The target is the regulatory protein ArsR. The site on it is a mostly helical surface with adjoining loops, where charged and nonpolar side chains lie close together, and the binder is a nanobody (VHH).

Target sequence: MEQVNAILALAALAQSTRLETFRLLVRHEPDGLPAGDIARALAVPHNTMSTHLNILARAGLVSSERRSRLIVYRADVSRLRDLTLFLVQDCCGGNADLCAPLVEALNPCRSSEKVAP

Starting nanobody: QVQLVETGGGLVQPGGSLRLSCTASGFTFRNHLMNWVRQAPGKGLEWLSSISVFGDRALYADSVKGRFTISRDNAKNTLYLQMNSLQPDDTAVYFCAKDALGGDEGDMDYWGQGTQVTVSS

The two are predicted to dock like this:
Amino acid sequence: MEQVNAILALAALAQSTRLETFRLLVRHEPDGLPAGDIARALAVPHNTMSTHLNILARAGLVSSERRSRLIVYRADVSRLRDLTLFLVQDCCGGNADLCAPLVEALNPCRSSEKVAP
Amino acid sequence: QVQLVETGGGLVQPGGSLRLSCTASGFTFRNHLMNWVRQAPGKGLEWLSSISVFGDRALYADSVKGRFTISRDNAKNTLYLQMNSLQPDDTAVYFCAKDALGGDEGDMDYWGQGTQVTVSS
């Protein structure tokens, strides 16, 4: 991920409604939500919600799809992954005491072992 | 099944305070906007307040703005209403209500049995 794209993504998330929109859409993967449902869930006016969704989409953090009469939004978790890697890419430079706990905390399987059946 | 249980009602003098609680089960509480409504004797339902899924935005009816505070604890599946400066006109049964995803604005699909609040001398 180039630095200019990281700045655009961070700028798009640097607002409470947009941050909450992204988190809500992650909760609703893989189905996503229509803009009206997002607006109601966050107690935000519909026209304000449309503006925020446009900003997130231009940063590549959400995508939209027409499903019949509805436009459904989904979080782009691959963009989040790329941003996270950009932010921590220098951890391989030998900052083990600083970076190892951070990398472990981001692992969904933090126990470092997967439970076999 | 969806279940909402209101507690914390009672008798209070004018100017007094009460804190209501609503414990939720049978649905993913943190995914829903939640509401408080009341029904005074001989009257219809009155919407009082709504709170967003993350708990950081609240809406209030003009009749309670500045006196009531809605909050939620998503870890405990619990909705709260702090009621201050209570007056006799606040006497009602108080219900918590779950917002319906995909419904019309303000649609509530489930509510509890309610808790009685009585404000009198």

Nothing here is measured: every structure and every effect on binding comes from a prediction. Residues are numbered sequentially along each chain, not by an antibody scheme. Each candidate is made from and compared with the current lead, initially the starting nanobody.

The first candidate is V53F in CDR2. The binder's V53 rests against the target's A41, and their backbones share a hydrogen bond. The mutant is expected to be a weaker binder, and it cannot be placed reliably on the target. Perhaps the ring is too bulky to let the backbones meet.

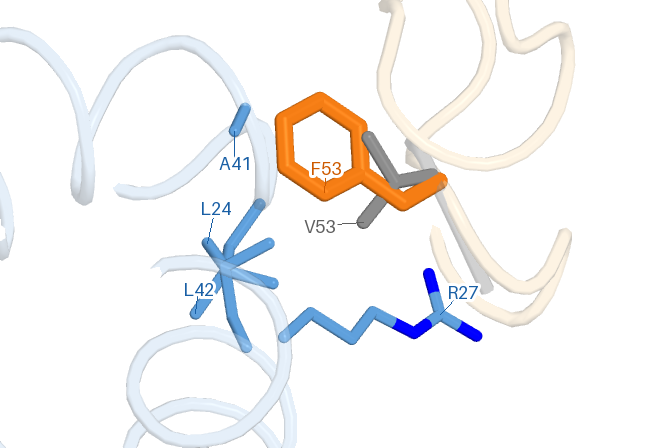
V53F laid onto the earlier pose near target L24, R27, A41 and L42, with the old side chain gray, the new one orange and target residues blue. These views use one predicted model apiece and draw its polar contacts as dashes; the text goes by what most predictions agree on, which may be fewer bonds.

Next door, S52M lengthens a small CDR2 side chain that sits against the target's L42. A weaker binder is expected, with no dependable pose. Methionine often suits a leucine neighbor, so the trouble may be a lack of room.

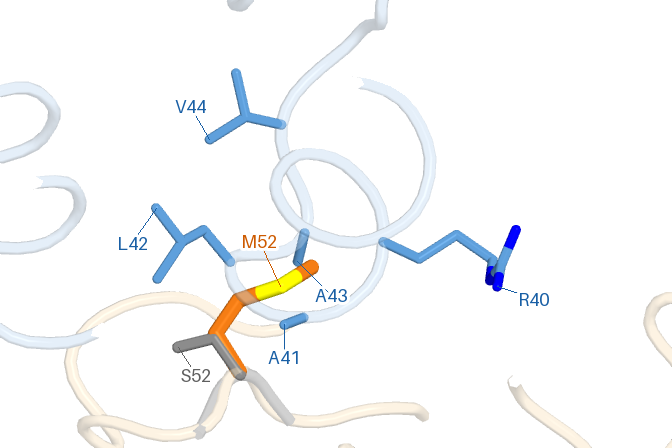
S52M laid onto the earlier pose, beside target R40 through V44.

In CDR3, L101D puts an acid in place of a leucine that only grazes the target's H28. This candidate is predicted to bind more weakly, and its placement is uncertain. So light a contact does not explain the loss.

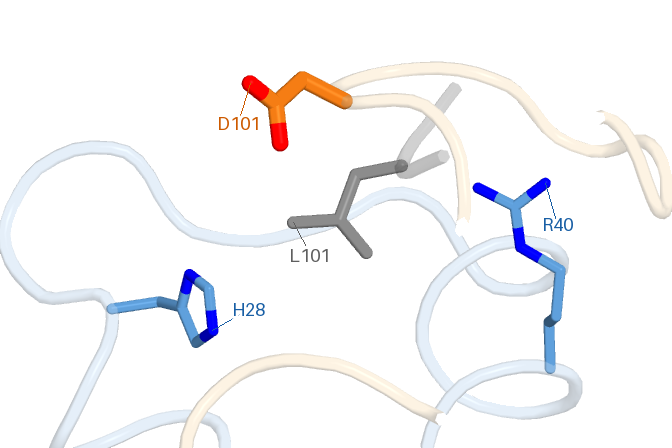
L101D with target H28 and R40.

V53N trades the valine lying against target A41 for a polar residue of similar size. The prediction is a weaker binder, without a trustworthy pose. That suggests nonpolar character or shape matters here as well as size.

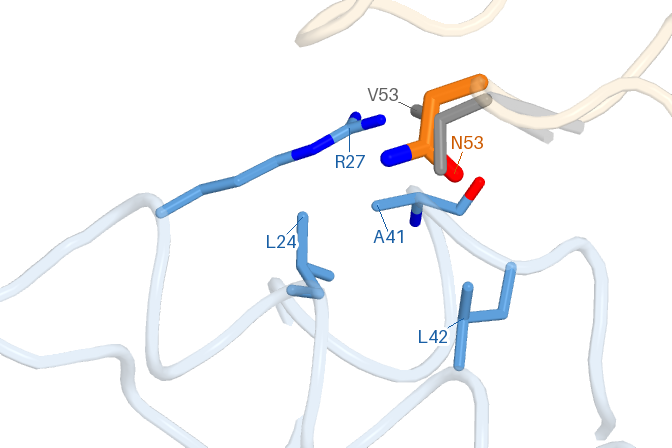
V53N laid onto the earlier pose, near target L24, R27, A41 and L42.

D107G removes an acidic CDR3 side chain that has no consistent contact with the target. It is expected to be a stronger binder and becomes the current lead. G107 makes no lasting contact either, but the binder's N31 in CDR1 now leans on the target's H28. The benefit is presumably indirect, perhaps through a change in loop shape or charge.

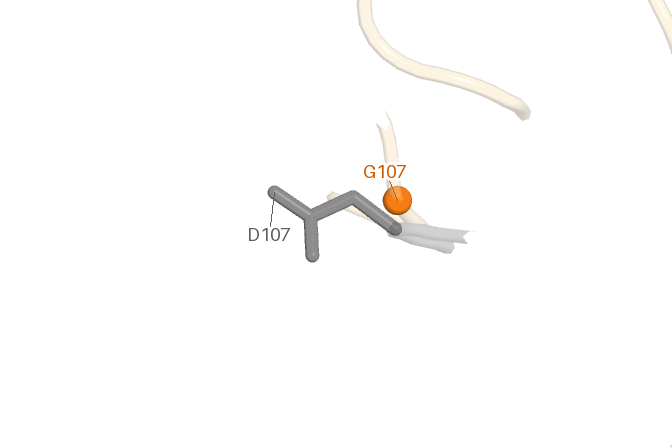
D107G, with no target residue near enough to draw.

V53F is now tried with G107 in place, again replacing the valine that meets target A41. Against this lead, it is expected to be a much weaker binder. No reliable pose emerges, so the CDR3 change apparently does nothing to accommodate a ring here.

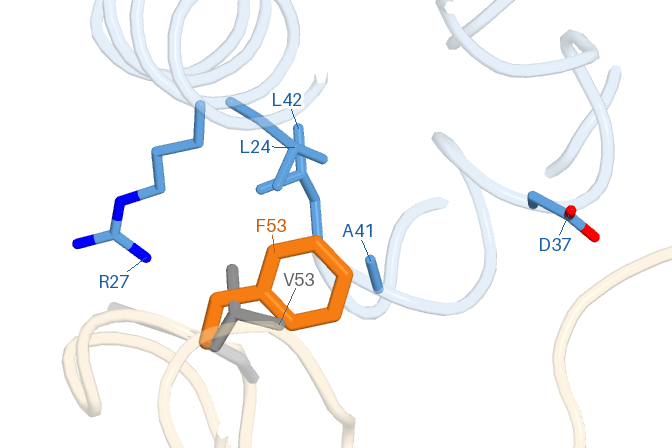
V53F laid onto the lead's pose, near target L24, R27, D37, A41 and L42.

With S52F, an aromatic ring replaces the serine beside the target's L42. Predicted binding is far weaker, and the nanobody has no well-defined position. Taken with S52M, this points to a tight space that excludes large side chains, whether flexible or rigid.

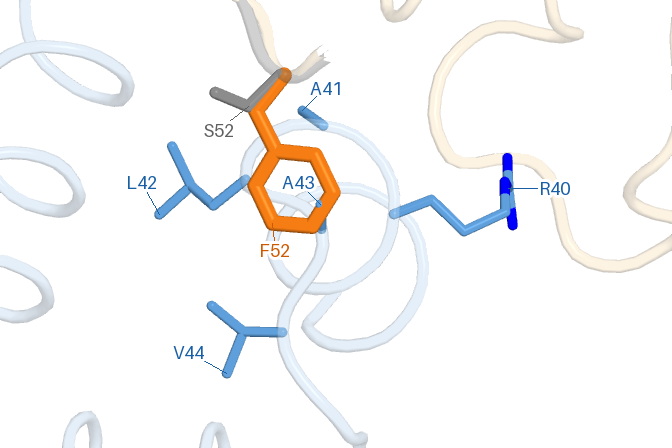
S52F laid onto the lead's pose, beside target R40 through V44.

F54W enlarges a CDR2 ring that nestles among the target's E20, R23, L24, R27 and L42. The candidate is expected to be a much weaker binder and has no convincing pose. The leucines and the carbon stretches of the charged side chains probably form a recess that fits phenylalanine but not tryptophan.

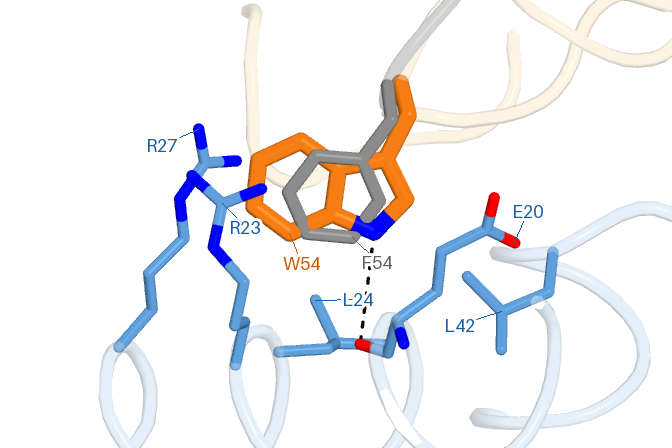
F54W among target E20, R23, L24, R27 and L42.

V53I adds just one carbon to the valine against target A41. Expected binding drops sharply, and the placement becomes unreliable. Isoleucine keeps valine's branching and nonpolar character, so the likeliest reading of all the substitutions here is that the position needs a very close fit.

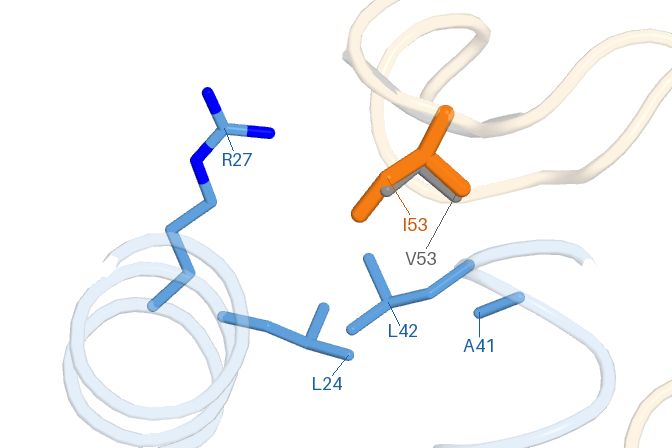
V53I with target L24, R27, A41 and L42.

F54Q puts a flexible amide where the binder's ring touches target E20, R23, L24, R27 and L42. A far weaker binder is predicted, with no settled pose. Glutamine could in principle hydrogen bond to the charged residues, but that seems a poor substitute for a flat nonpolar face.

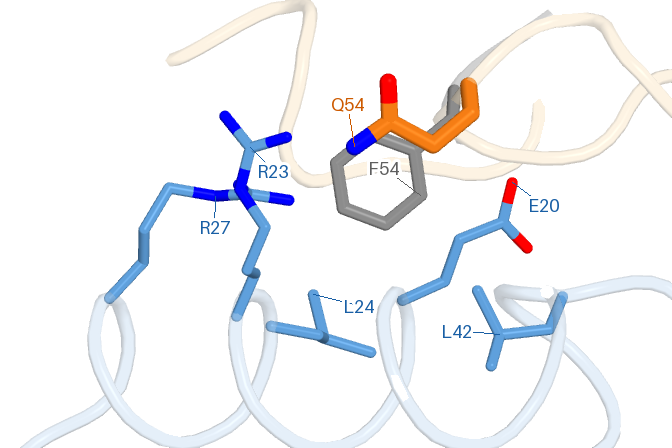
F54Q among target E20, R23, L24, R27 and L42.

R57H changes a CDR2 arginine that, in the current lead, hydrogen bonds to the target's S16 and T17, forms a salt bridge with E20 and lies against V44. The mutant is expected to be a much weaker binder, and its position on the target is unresolved. Histidine is shorter and mostly neutral, so it probably lacks the reach and charge to stand in.

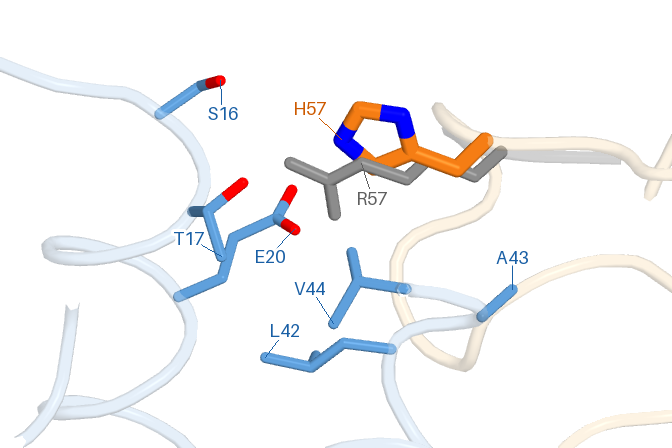
R57H with target S16, T17, E20 and L42 through V44.

D56S, also in CDR2, replaces an aspartate that sits near another negative charge, the target's E20. This one is expected to be a stronger binder, and it is carried forward with G107. S56 hydrogen bonds to E20, so the mutation likely turns a repulsion into a favorable contact.

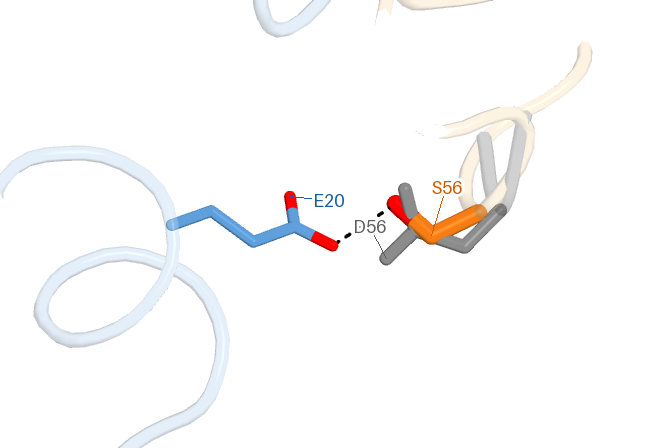
D56S beside target E20.

In CDR1, R30S shortens an arginine that lies against the target's R27, positive charge beside positive charge, while hydrogen bonding to it through the backbone. Predicted binding is about the same, and the lead keeps R30. S30 retains only the backbone bond, so lost packing may offset the relief from repulsion.

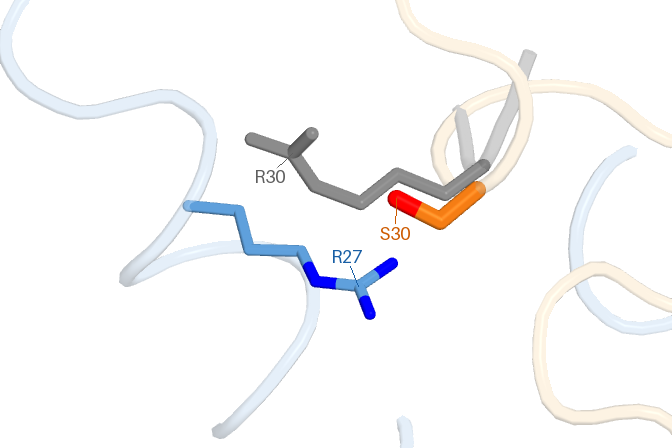
R30S beside target R27.

R30Y offers a large neutral ring in place of that same arginine next to target R27. The candidate is expected to bind about as well as the current lead, which stays unchanged. Y30 keeps both the backbone bond and the packing without the like charge. Since even that brings no gain, the simpler inference is that this side chain matters little.

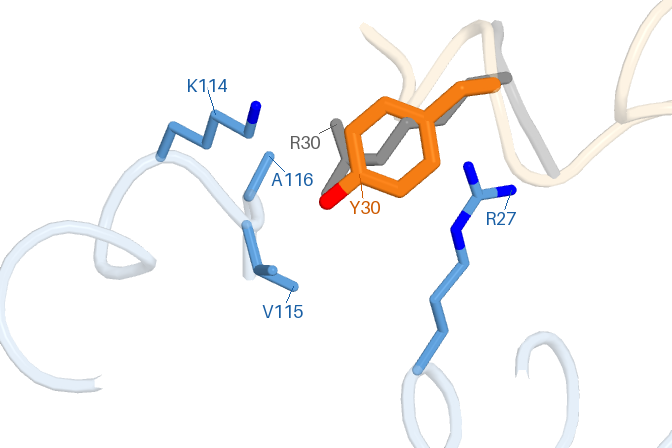
R30Y with target R27, K114, V115 and A116.

G103S adds a small side chain to a CDR3 glycine that brushes the target's D37, R40 and L70. A stronger binder is expected, and it takes over as the current lead. S103 itself only skims D37 and L70, but the binder's D104 now rests on target P34, hydrogen bonds to the backbone of G36 and uses its own backbone to bond to D37. Serine is less flexible than glycine and may steady the loop in a shape that presents its neighbor.

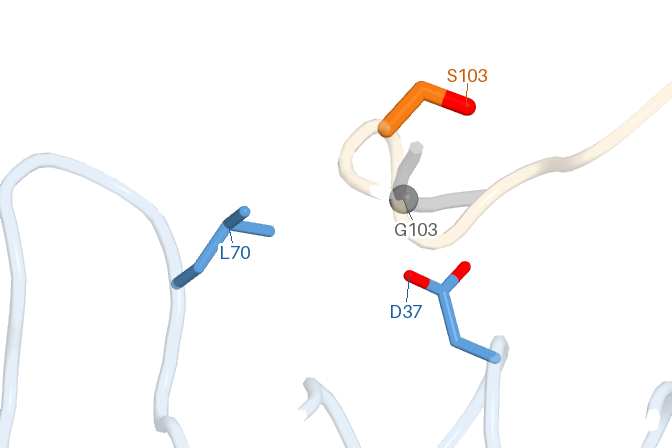
G103S with target D37 and L70.

F54L keeps position 54 nonpolar but removes the ring that contacts target E20, R23, L24, R27 and L42. It is expected to be a much weaker binder. L54 holds on to E20 alone, and a new hydrogen bond from the binder's N31 to target R27 does not compensate. Alongside tryptophan and glutamine, leucine suggests that the recess needs phenylalanine's particular size and shape.

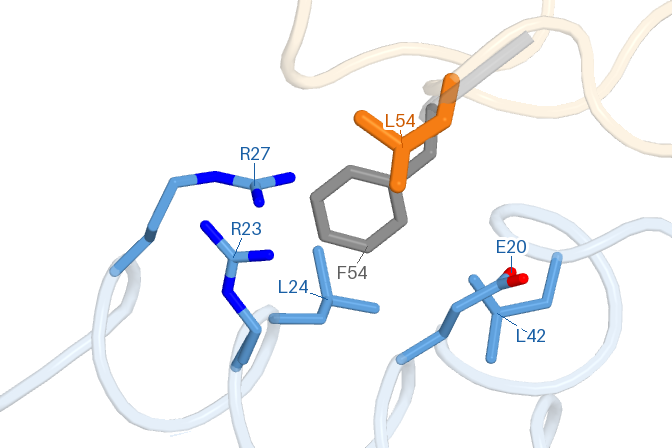
F54L among target E20, R23, L24, R27 and L42.

The best design overall carries D56S, G103S and D107G. It is expected to be a much stronger binder than the start, and its interface is predicted with confidence.

Final nanobody: QVQLVETGGGLVQPGGSLRLSCTASGFTFRNHLMNWVRQAPGKGLEWLSSISVFGSRALYADSVKGRFTISRDNAKNTLYLQMNSLQPDDTAVYFCAKDALGSDEGGMDYWGQGTQVTVSS

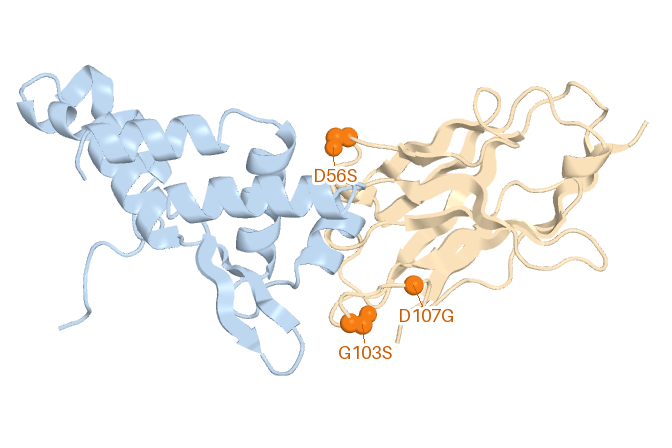
The final complex, with the target pale blue, the binder pale orange and the side chains that differ from the start shown as orange spheres.

For this target, the predictions favor a closely fitted CDR2: a small serine at 52 against target L42, valine at 53 with its backbone bonded to A41, and phenylalanine at 54 in the recess around L24 and L42. They prefer a neutral hydrogen bond donor at 56, facing target E20, and arginine over histidine at 57. In the final design R57 lies against target A43 and V44 without its earlier salt bridge, so its length may matter as much as its charge.

In CDR3, the favored arrangement pairs the binder's D99 with target R40, sets L101 against D37, and adds backbone hydrogen bonds to R40 or D37 from A100, G102 and D104. Serine at 103 and glycine at 107 appear to help indirectly. CDR1 position 30 is tolerant, keeping its backbone bond to target R27 with every side chain tried.

The predictions argue against extra bulk at binder positions 52 to 54, polar amides at 53 or 54, leucine in place of the ring at 54, and aspartate at 56 or 101.